Client: Which surface of the target does this nanobody cover?

Consultant: It covers a patch of the CdiI immunity protein domain-containing protein from Allonocardiopsis opalescens, where a short exposed strand lies beside a helix bearing positive and hydrophobic side chains.

Client: Here are the sequences, each numbered sequentially, without antibody numbering.

Target: MAGPFWRKNKDASFAVLLSVVESYYHPETPPDGGAKLHRLVHRVGHEHVSSQVHDIPKFLDQLRAAIADPSQIPGDALDDAADFEDGSDEAFLARVWHDIYPGRPLPTADSGNGDSRAGPG

Starting nanobody: QVQLQESGGGLVQAGGSLRLSCAASGSTSGIGEMGWYRQAPGKQRELVAVIEDKVILYADSVKGRFTISRDNAKNTVYLQMDSLRPEDTAVYYCNALVLRGREQSYWGQGTQVTVSS

Structure prediction before any mutation:
């Protein structure tokens, strides 16, 4: 394959999440990726600022969905994107969430969208 | 310490173009983000454009008209400003951000951009 699917198809499952974590968390990127992503998300959340490269609202939607049910992420894609050492997709995703939202609880299965932990409504 | 030197400001008619440059010197190896902010009289300083690696942000008011770029070998950031409007009149400040433990921000002295109608 001439590159990971998320670089080639932005409509693929979790492609935006994978692209963002690749940009900020892969070990070949500079350190402090979590702090940099925090700053990016909160700047875009303020009025009148847009990212040219990353669709931040879609990234956050996909992050919430992935935290609620990490099995939705294709195969080893999250590890391929970020090459993390957290021990599991769940642990890595929790770290990403807490980098962005220090002190805010993880999205859970009872978020109102009927994910696998809460069961379909 | 990081020192920033802006250039390229001036007076231009509406619809015209300017290119700002900002060269960083000193302890530049720790710089991550660089970019441009502006402050019009009586207003708060606002983000115009920032760049770090492949990530670029623009204020919505300049998107499509301004282009930020960076030459990492020269530690220099550029702002190409096209289709200028009187509302773009401001002092433009270069900013460089070092994020190593504590966030440290360095600013240039500013360069005036004046767009006449």
């Amino acid at each position: 394959m001439a590159g990971p699917f998320w670089r080639k198809n932005k409509d693929a499952s979790f492609a935006v999440l994978l692209s963002v974590v690749e940009s900020y968390y892969h070990p070949e990127t500079p350190p402090d990726g979590g702090a940099k992503l925090h700053r990016l998300v909160h700047r875009v959340g303020h009025e009148h600022v847009s990212s040219q490269v990353h669709d931040i609202p879609k990234f956050l939607d996909q992050l919430r969905a992935a935290i609620a049910d990490p099995s939705q992420i294709p195969g080893d894609a999250l590890d391929d994107a970020a090459d993390f050492e957290d021990g599991s997709d769940e642990a890595f995703l929790a770290r990403v969430w807490h980098d962005i939202y220090p002190g805010r609880p993880l999205p859970t299965a009872d978020s109102g969208n009927g994910d696998s932990r809460a069961g379909p409504g | 310490q990081v020192q920033l030197q802006e250039s390229g400001g001036g007076l231009v008619q509406a619809g015209g173009s300017l290119r700002l440059s900002c060269a960083a010197s000193g302890s530049t190896s720790g710089i991550g983000e660089m970019g441009w902010y502006r402050q019009a009289p009586g207003k708060q300083r606002e983000l115009v454009a920032v760049i770090e690696d492949k990530v670029i942000l623009y204020a919505d008011s300049v998107k499509g008209r301004f282009t930020i770029s960076r030459d990492n070998a020269k530690n220099t950031v550029y702002l190409q400003m096209d289709s200028l409007r009187p509302e773009d009149t401001a002092v433009y400040y270069c900013n460089a951000l070092v994020l190593r433990g504590r966030e440290q921000s360095y600013w240039g002295q500013g360069t005036q951009v004046t767009v006449s109608s």

How do they meet?

Consultant: The binder's CDR2 and adjoining framework pair backbone to backbone with target His48, Ser50 and Gln52. Binder Glu33 and Glu52 face the helix's Lys36, Arg39 and Arg43. All structures and binding effects here, however plausible, are computed rather than measured.

Client: The first step swaps binder lysine 54 to phenylalanine and leucine 57 to tyrosine. What happens?

Consultant: Predicted affinity falls, and the starting design remains the baseline. In CDR2, Lys54 only grazes target Val53, while Leu57 nestles against target Leu40, Arg43 and Ser51. Tyrosine might crowd that space, but the variant has no reliable modelled placement, so the cause is uncertain.

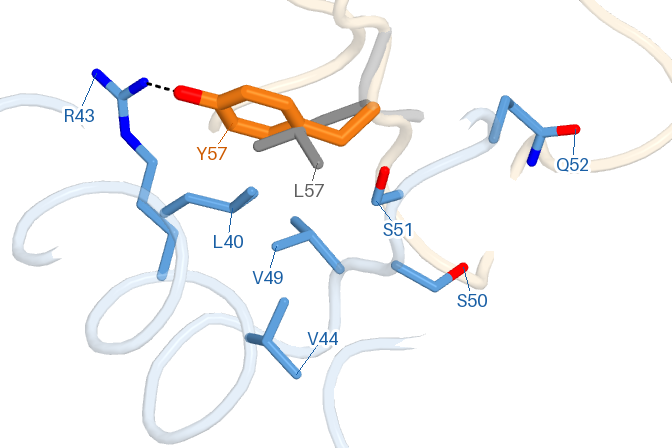
Leucine 57 to tyrosine near target Leu40, Arg43 and Ser51, with the old side chain gray, the new one orange and target residues blue. The close-ups each come from a single predicted structure, whose polar contacts are dashed; the description keeps to bonds found in a majority of the models.

Client: What about isoleucine 56 to leucine?

Consultant: Predicted affinity rises sharply, making this the baseline. The backbone hydrogen bond to target Gln52 stays, while the side chain shifts from Gln52 to target Leu40. Branching farther from the backbone may let leucine fit better. Elsewhere, binder Leu99 gains contact with target Arg39 as Glu52 loses its salt bridge there.

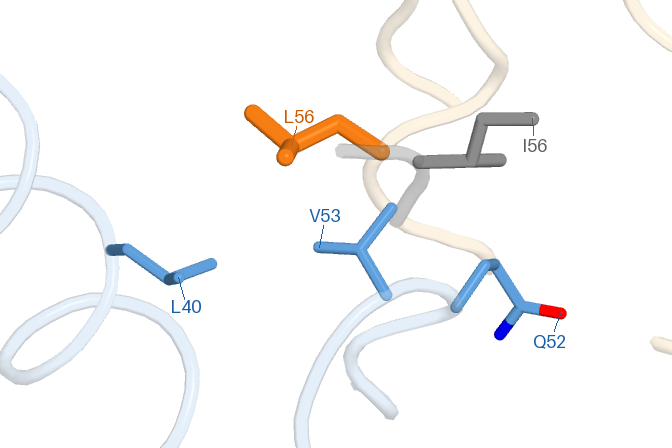
Isoleucine 56 to leucine, with target Leu40, Gln52 and Val53.

Client: And valine 55 to leucine with tyrosine 58 to leucine?

Consultant: Predicted affinity rises, and both swaps join the baseline. Val55 only brushes the target, whereas Leu55 reaches its Leu40, and binder Leu56 turns to Gln52. Leu58 keeps tyrosine's backbone bond to target Ser50 and its contact with Gln52. The longer hydrophobic reach at 55 plausibly helps, but neither swap is isolated.

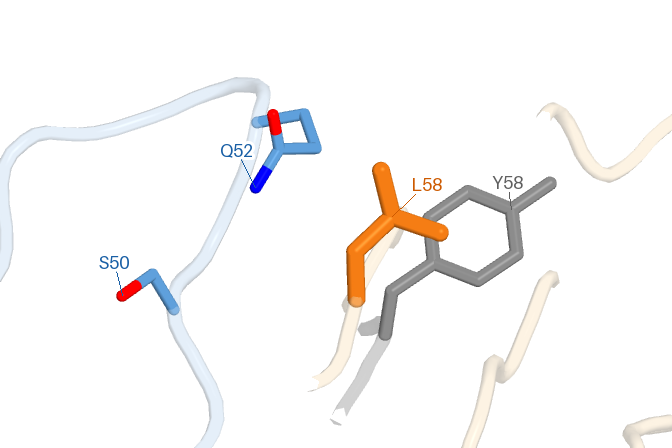
Tyrosine 58 to leucine, with target Ser50 and Gln52.

Client: Suppose we swap leucine 55 to isoleucine and leucine 58 to tyrosine?

Consultant: Predicted affinity falls steeply. Residue 55 leaves target Leu40 for Tyr24, and binder Leu56 stops resting on Gln52, although Tyr58 keeps leucine's contacts. The lost packing may outweigh the salt bridges that binder Glu52 and Asp53 gain.

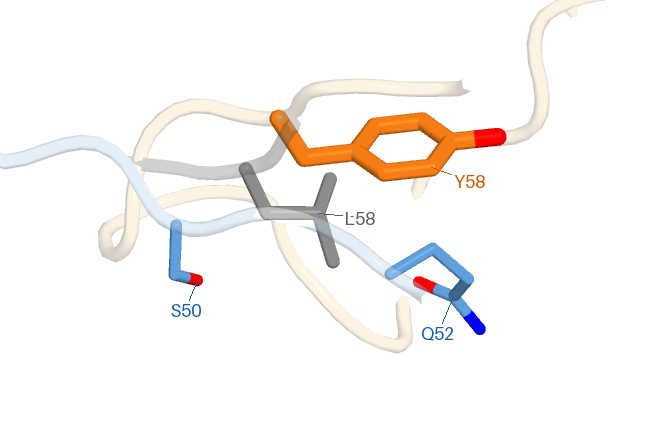
Leucine 58 to tyrosine, with target Ser50 and Gln52.

Client: How do valine 50 to threonine and alanine 59 to glycine fare?

Consultant: They bring a large fall in predicted affinity, which the contacts don't explain. Before and after, binder residue 50 merely skims target Arg43, and 59 skims His48 and Val49. Added polarity or a looser backbone might unsettle CDR2.

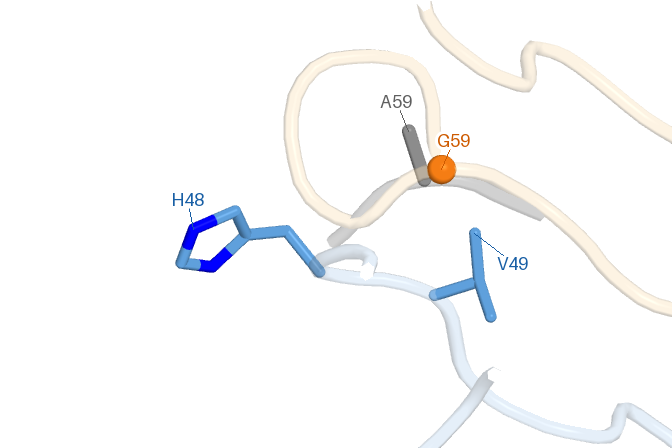
Alanine 59 to glycine, with target His48 and Val49.

Client: What of lysine 54 to alanine with leucine 55 to phenylalanine?

Consultant: Predicted affinity falls. Both new residues lean on target Tyr24, and Phe55 retains Leu40. However, binder Tyr37 loses its hydrogen bond to target Arg43, and Asp60 no longer rests on His48. The bulky ring may shift the fit, though alanine could contribute.

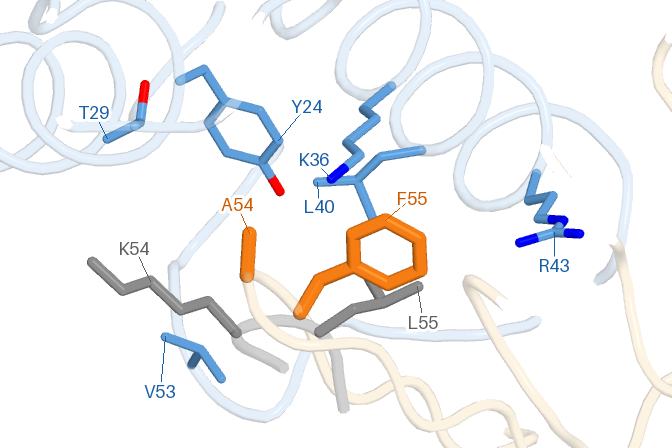
Leucine 55 to phenylalanine and lysine 54 to alanine, with target Tyr24, Thr29 and Leu40.

Client: Next, glutamate 52 to aspartate and leucine 58 to isoleucine?

Consultant: Predicted affinity holds about level, so the baseline stays. The shorter Asp52 gives up the salt bridge to target Lys36, while Ile58 preserves the Ser50 and Gln52 contacts. That bridge looks dispensable, unless the swaps offset each other.

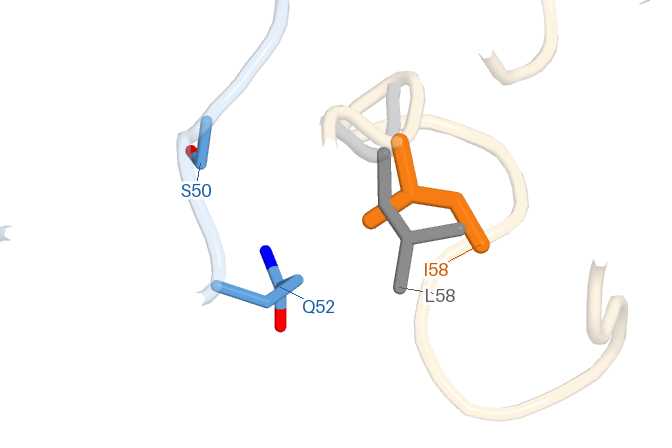
Leucine 58 to isoleucine, with target Ser50 and Gln52.

Client: What does leucine 56 to serine do?

Consultant: Predicted affinity falls a long way. Serine keeps the backbone bond to target Gln52 but no longer lies against that residue, and binder Glu103 in CDR3 loses its salt bridge to Arg39. Backbone pairing alone seems insufficient here.

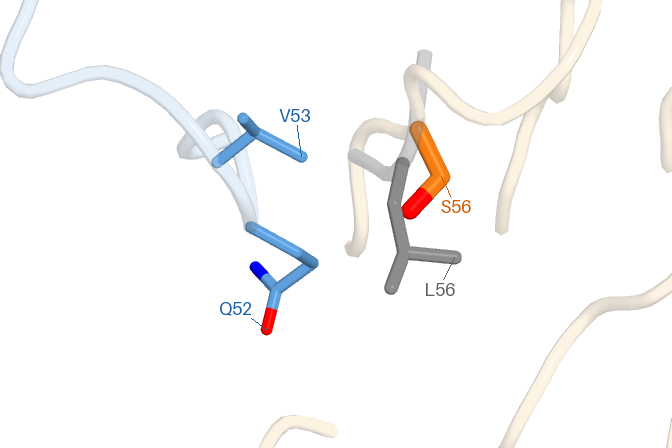
Leucine 56 to serine, with target Gln52 and Val53.

Client: And leucine 56 to asparagine with leucine 58 to phenylalanine?

Consultant: The fall in predicted affinity is large. Phe58 keeps leucine's contacts, but polar Asn56 holds only the backbone bond to target Gln52. The resemblance to serine points toward position 56, without clearing phenylalanine.

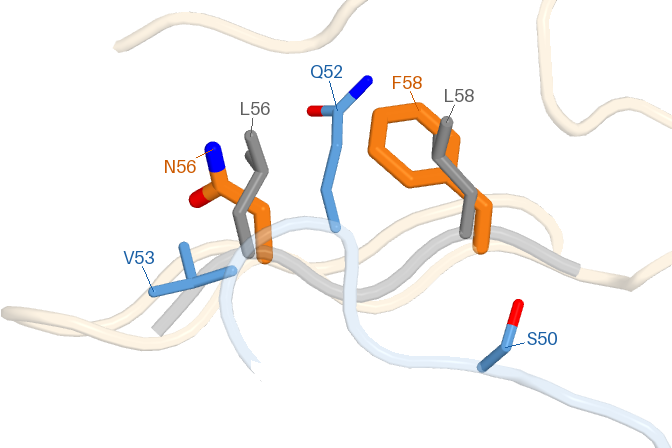
Leucine 56 to asparagine and leucine 58 to phenylalanine, with target Ser50, Gln52 and Val53.

Client: How about lysine 54 to arginine and leucine 58 to tyrosine?

Consultant: Predicted affinity falls. Where lysine hardly engages, Arg54 hydrogen-bonds with target Ser23 and Tyr24, lies against Tyr24 and Pro30, and forms a salt bridge with Asp32. It also approaches the positive target Lys36. That repulsion could be the cost, as could Tyr58, despite unchanged contacts at 58.

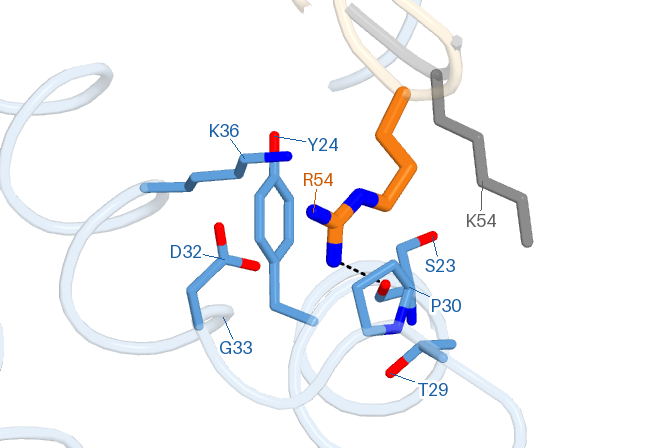
Lysine 54 to arginine, with target Ser23, Tyr24, Pro30, Asp32 and Lys36.

Client: In CDR3, what about leucine 97 to serine?

Consultant: Predicted affinity is essentially unchanged, and the swap is not kept. Leucine only grazes target Arg39, and serine has no lasting contact. Binder Tyr37 also loses its bond to Arg43, so neither interaction appears essential.

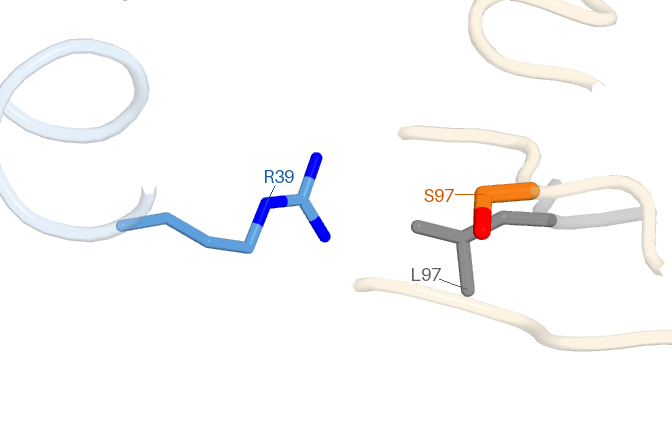
Leucine 97 to serine, with target Arg39.

Client: In CDR1, glutamate 33 to glutamine?

Consultant: Predicted affinity falls heavily. Glutamate forms salt bridges with both target Arg39 and Arg43, whereas glutamine offers just a hydrogen bond to Arg43. Their shapes are so alike that the missing charge is the likely cause.

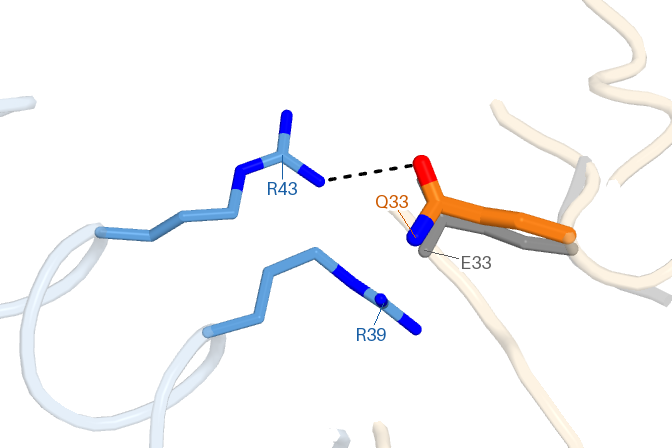
Glutamate 33 to glutamine, with target Arg39 and Arg43.

Client: What comes of lysine 54 to valine?

Consultant: There is little change in predicted affinity, so lysine stays. Valine settles against target Tyr24, which lysine only brushes, while binder Glu103 loses its bridge to Arg39. Position 54 apparently needs no positive charge.

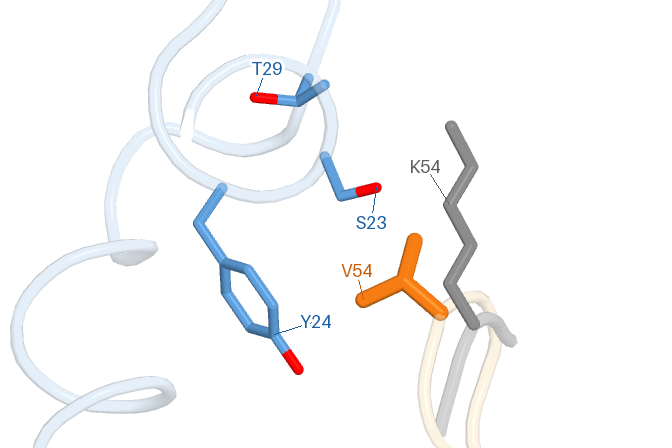
Lysine 54 to valine, with target Ser23, Tyr24 and Thr29.

Client: And leucine 56 to proline with alanine 59 to serine?

Consultant: Predicted affinity falls sharply. Pro56 keeps both Gln52 contacts and adds target Val53, while Ser59, like alanine, only skims His48 and Val49. Those contacts don't explain the loss, though proline's rigid ring may strain the binder's strand.

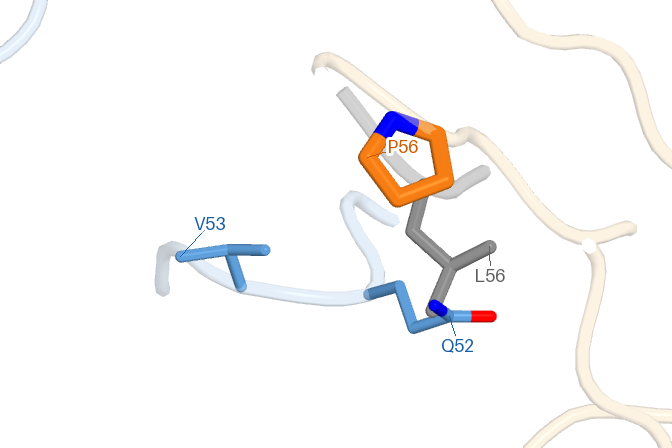
Leucine 56 to proline, with target Gln52 and Val53.

Client: What about glutamate 33 to isoleucine and lysine 54 to aspartate?

Consultant: Together they cause a steep fall in predicted affinity. Ile33 touches target Arg39 but cannot form either of glutamate's salt bridges, and Asp54 stays peripheral, near Val53. Lost charge at 33 fits the glutamine result, although aspartate may add to it.

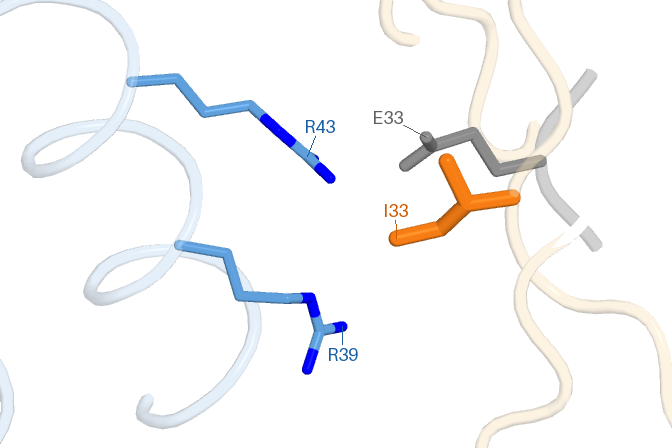
Glutamate 33 to isoleucine, with target Arg39 and Arg43.

Client: Now glutamate 52 to aspartate with leucine 55 to methionine?

Consultant: Predicted affinity rises, and both enter the baseline. Asp52 drops the bridge to target Lys36, Met55 keeps leucine's contact with Leu40, and binder Lys54 now rests on Ser23. Flexible methionine may fit the helix better, given that Asp52 brings no gain alongside Ile58, but neither swap appears alone.

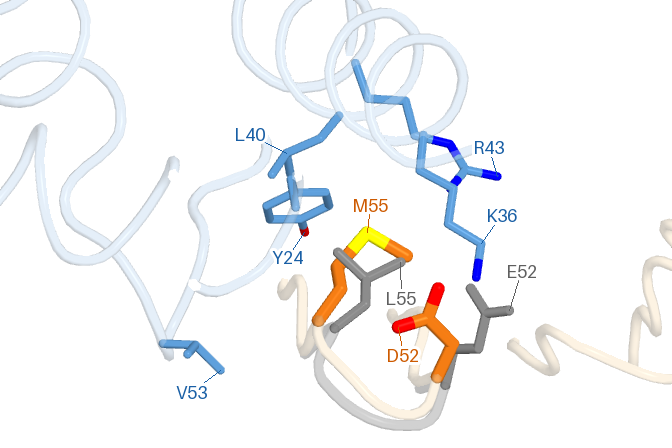
Leucine 55 to methionine and glutamate 52 to aspartate, with target Tyr24, Lys36 and Leu40.

Client: How do leucine 56 to aspartate and leucine 57 to isoleucine compare?

Consultant: Predicted affinity falls far below the baseline. Asp56 retains the Gln52 contacts but puts a charge in leucine's place. Ile57 keeps target Leu40 while trading Arg43 and Ser51 for Val49. Either change could be costly.

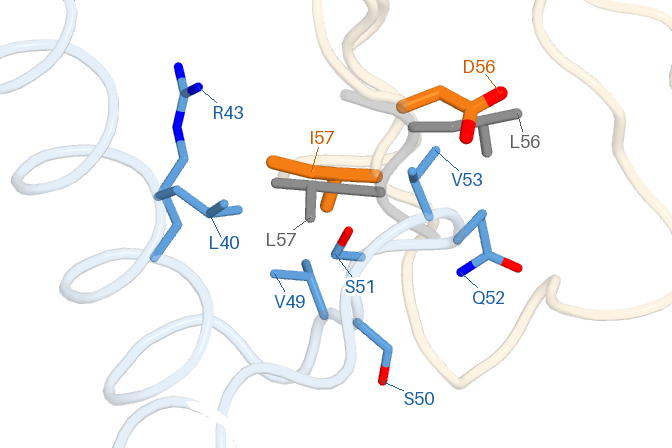
Leucine 57 to isoleucine and leucine 56 to aspartate, with target Leu40, Arg43, Val49, Ser51 and Gln52.

Client: And glutamate 33 to aspartate with leucine 97 to glutamate?

Consultant: Predicted affinity stays roughly where it is, as does the baseline. Asp33 preserves both arginine salt bridges, and Glu97 lies closer against target Arg39 without forming one. Charge seems to matter more than length at 33.

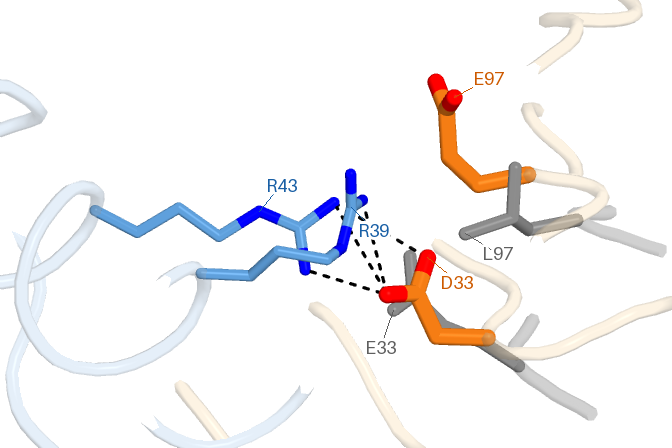
Glutamate 33 to aspartate and leucine 97 to glutamate, with target Arg39 and Arg43.

Client: What about leucine 56 to arginine and leucine 58 to tyrosine?

Consultant: Predicted affinity falls greatly. Both keep their contacts along the target's Ser50 and Gln52, but binder Met55 loses target Leu40. The larger side chains may pull CDR2 out of position.

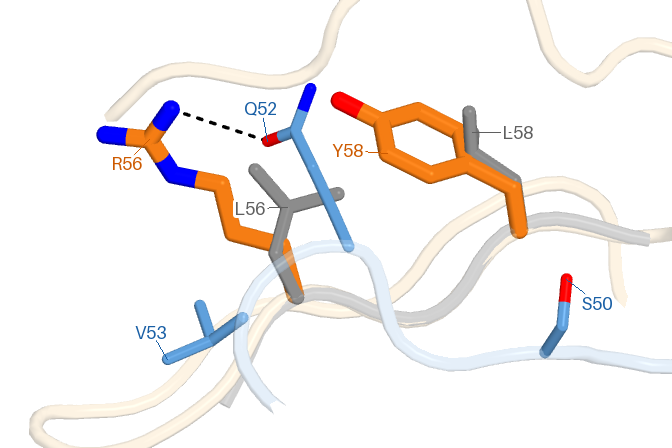
Leucine 56 to arginine and leucine 58 to tyrosine, with target Ser50, Gln52 and Val53.

Client: Which design comes out best overall?

Consultant: The one carrying Asp52, Met55, Leu56 and Leu58. Its predicted affinity is far above the start's, and its interface is modelled with confidence.

Final nanobody: QVQLQESGGGLVQAGGSLRLSCAASGSTSGIGEMGWYRQAPGKQRELVAVIDDKMLLLADSVKGRFTISRDNAKNTVYLQMDSLRPEDTAVYYCNALVLRGREQSYWGQGTQVTVSS

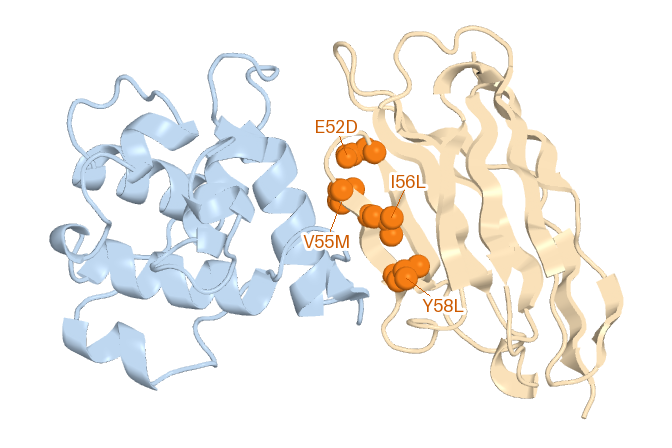
The final complex, with the target pale blue, the binder pale orange and side chains that differ from the start as orange spheres.

Client: So what does this target want from a binder?

Consultant: The predictions favor backbone pairing from binder positions 56, 58 and 60 to target Gln52, Ser50 and His48, plus an acidic residue at 33 between target Arg39 and Arg43. They favor leucine at 56, and methionine or leucine at 55 beside Leu57 to cover target Leu40. Leucine or isoleucine suits 58, while 52, 54 and 97 tolerate some change.

They disfavor an uncharged residue at 33, and polar, charged or proline replacements at 56. Designs that restore an aromatic ring at 58 or alter Val50, Leu57 or Ala59 also have lower predicted affinity, though always with a second swap sharing the blame.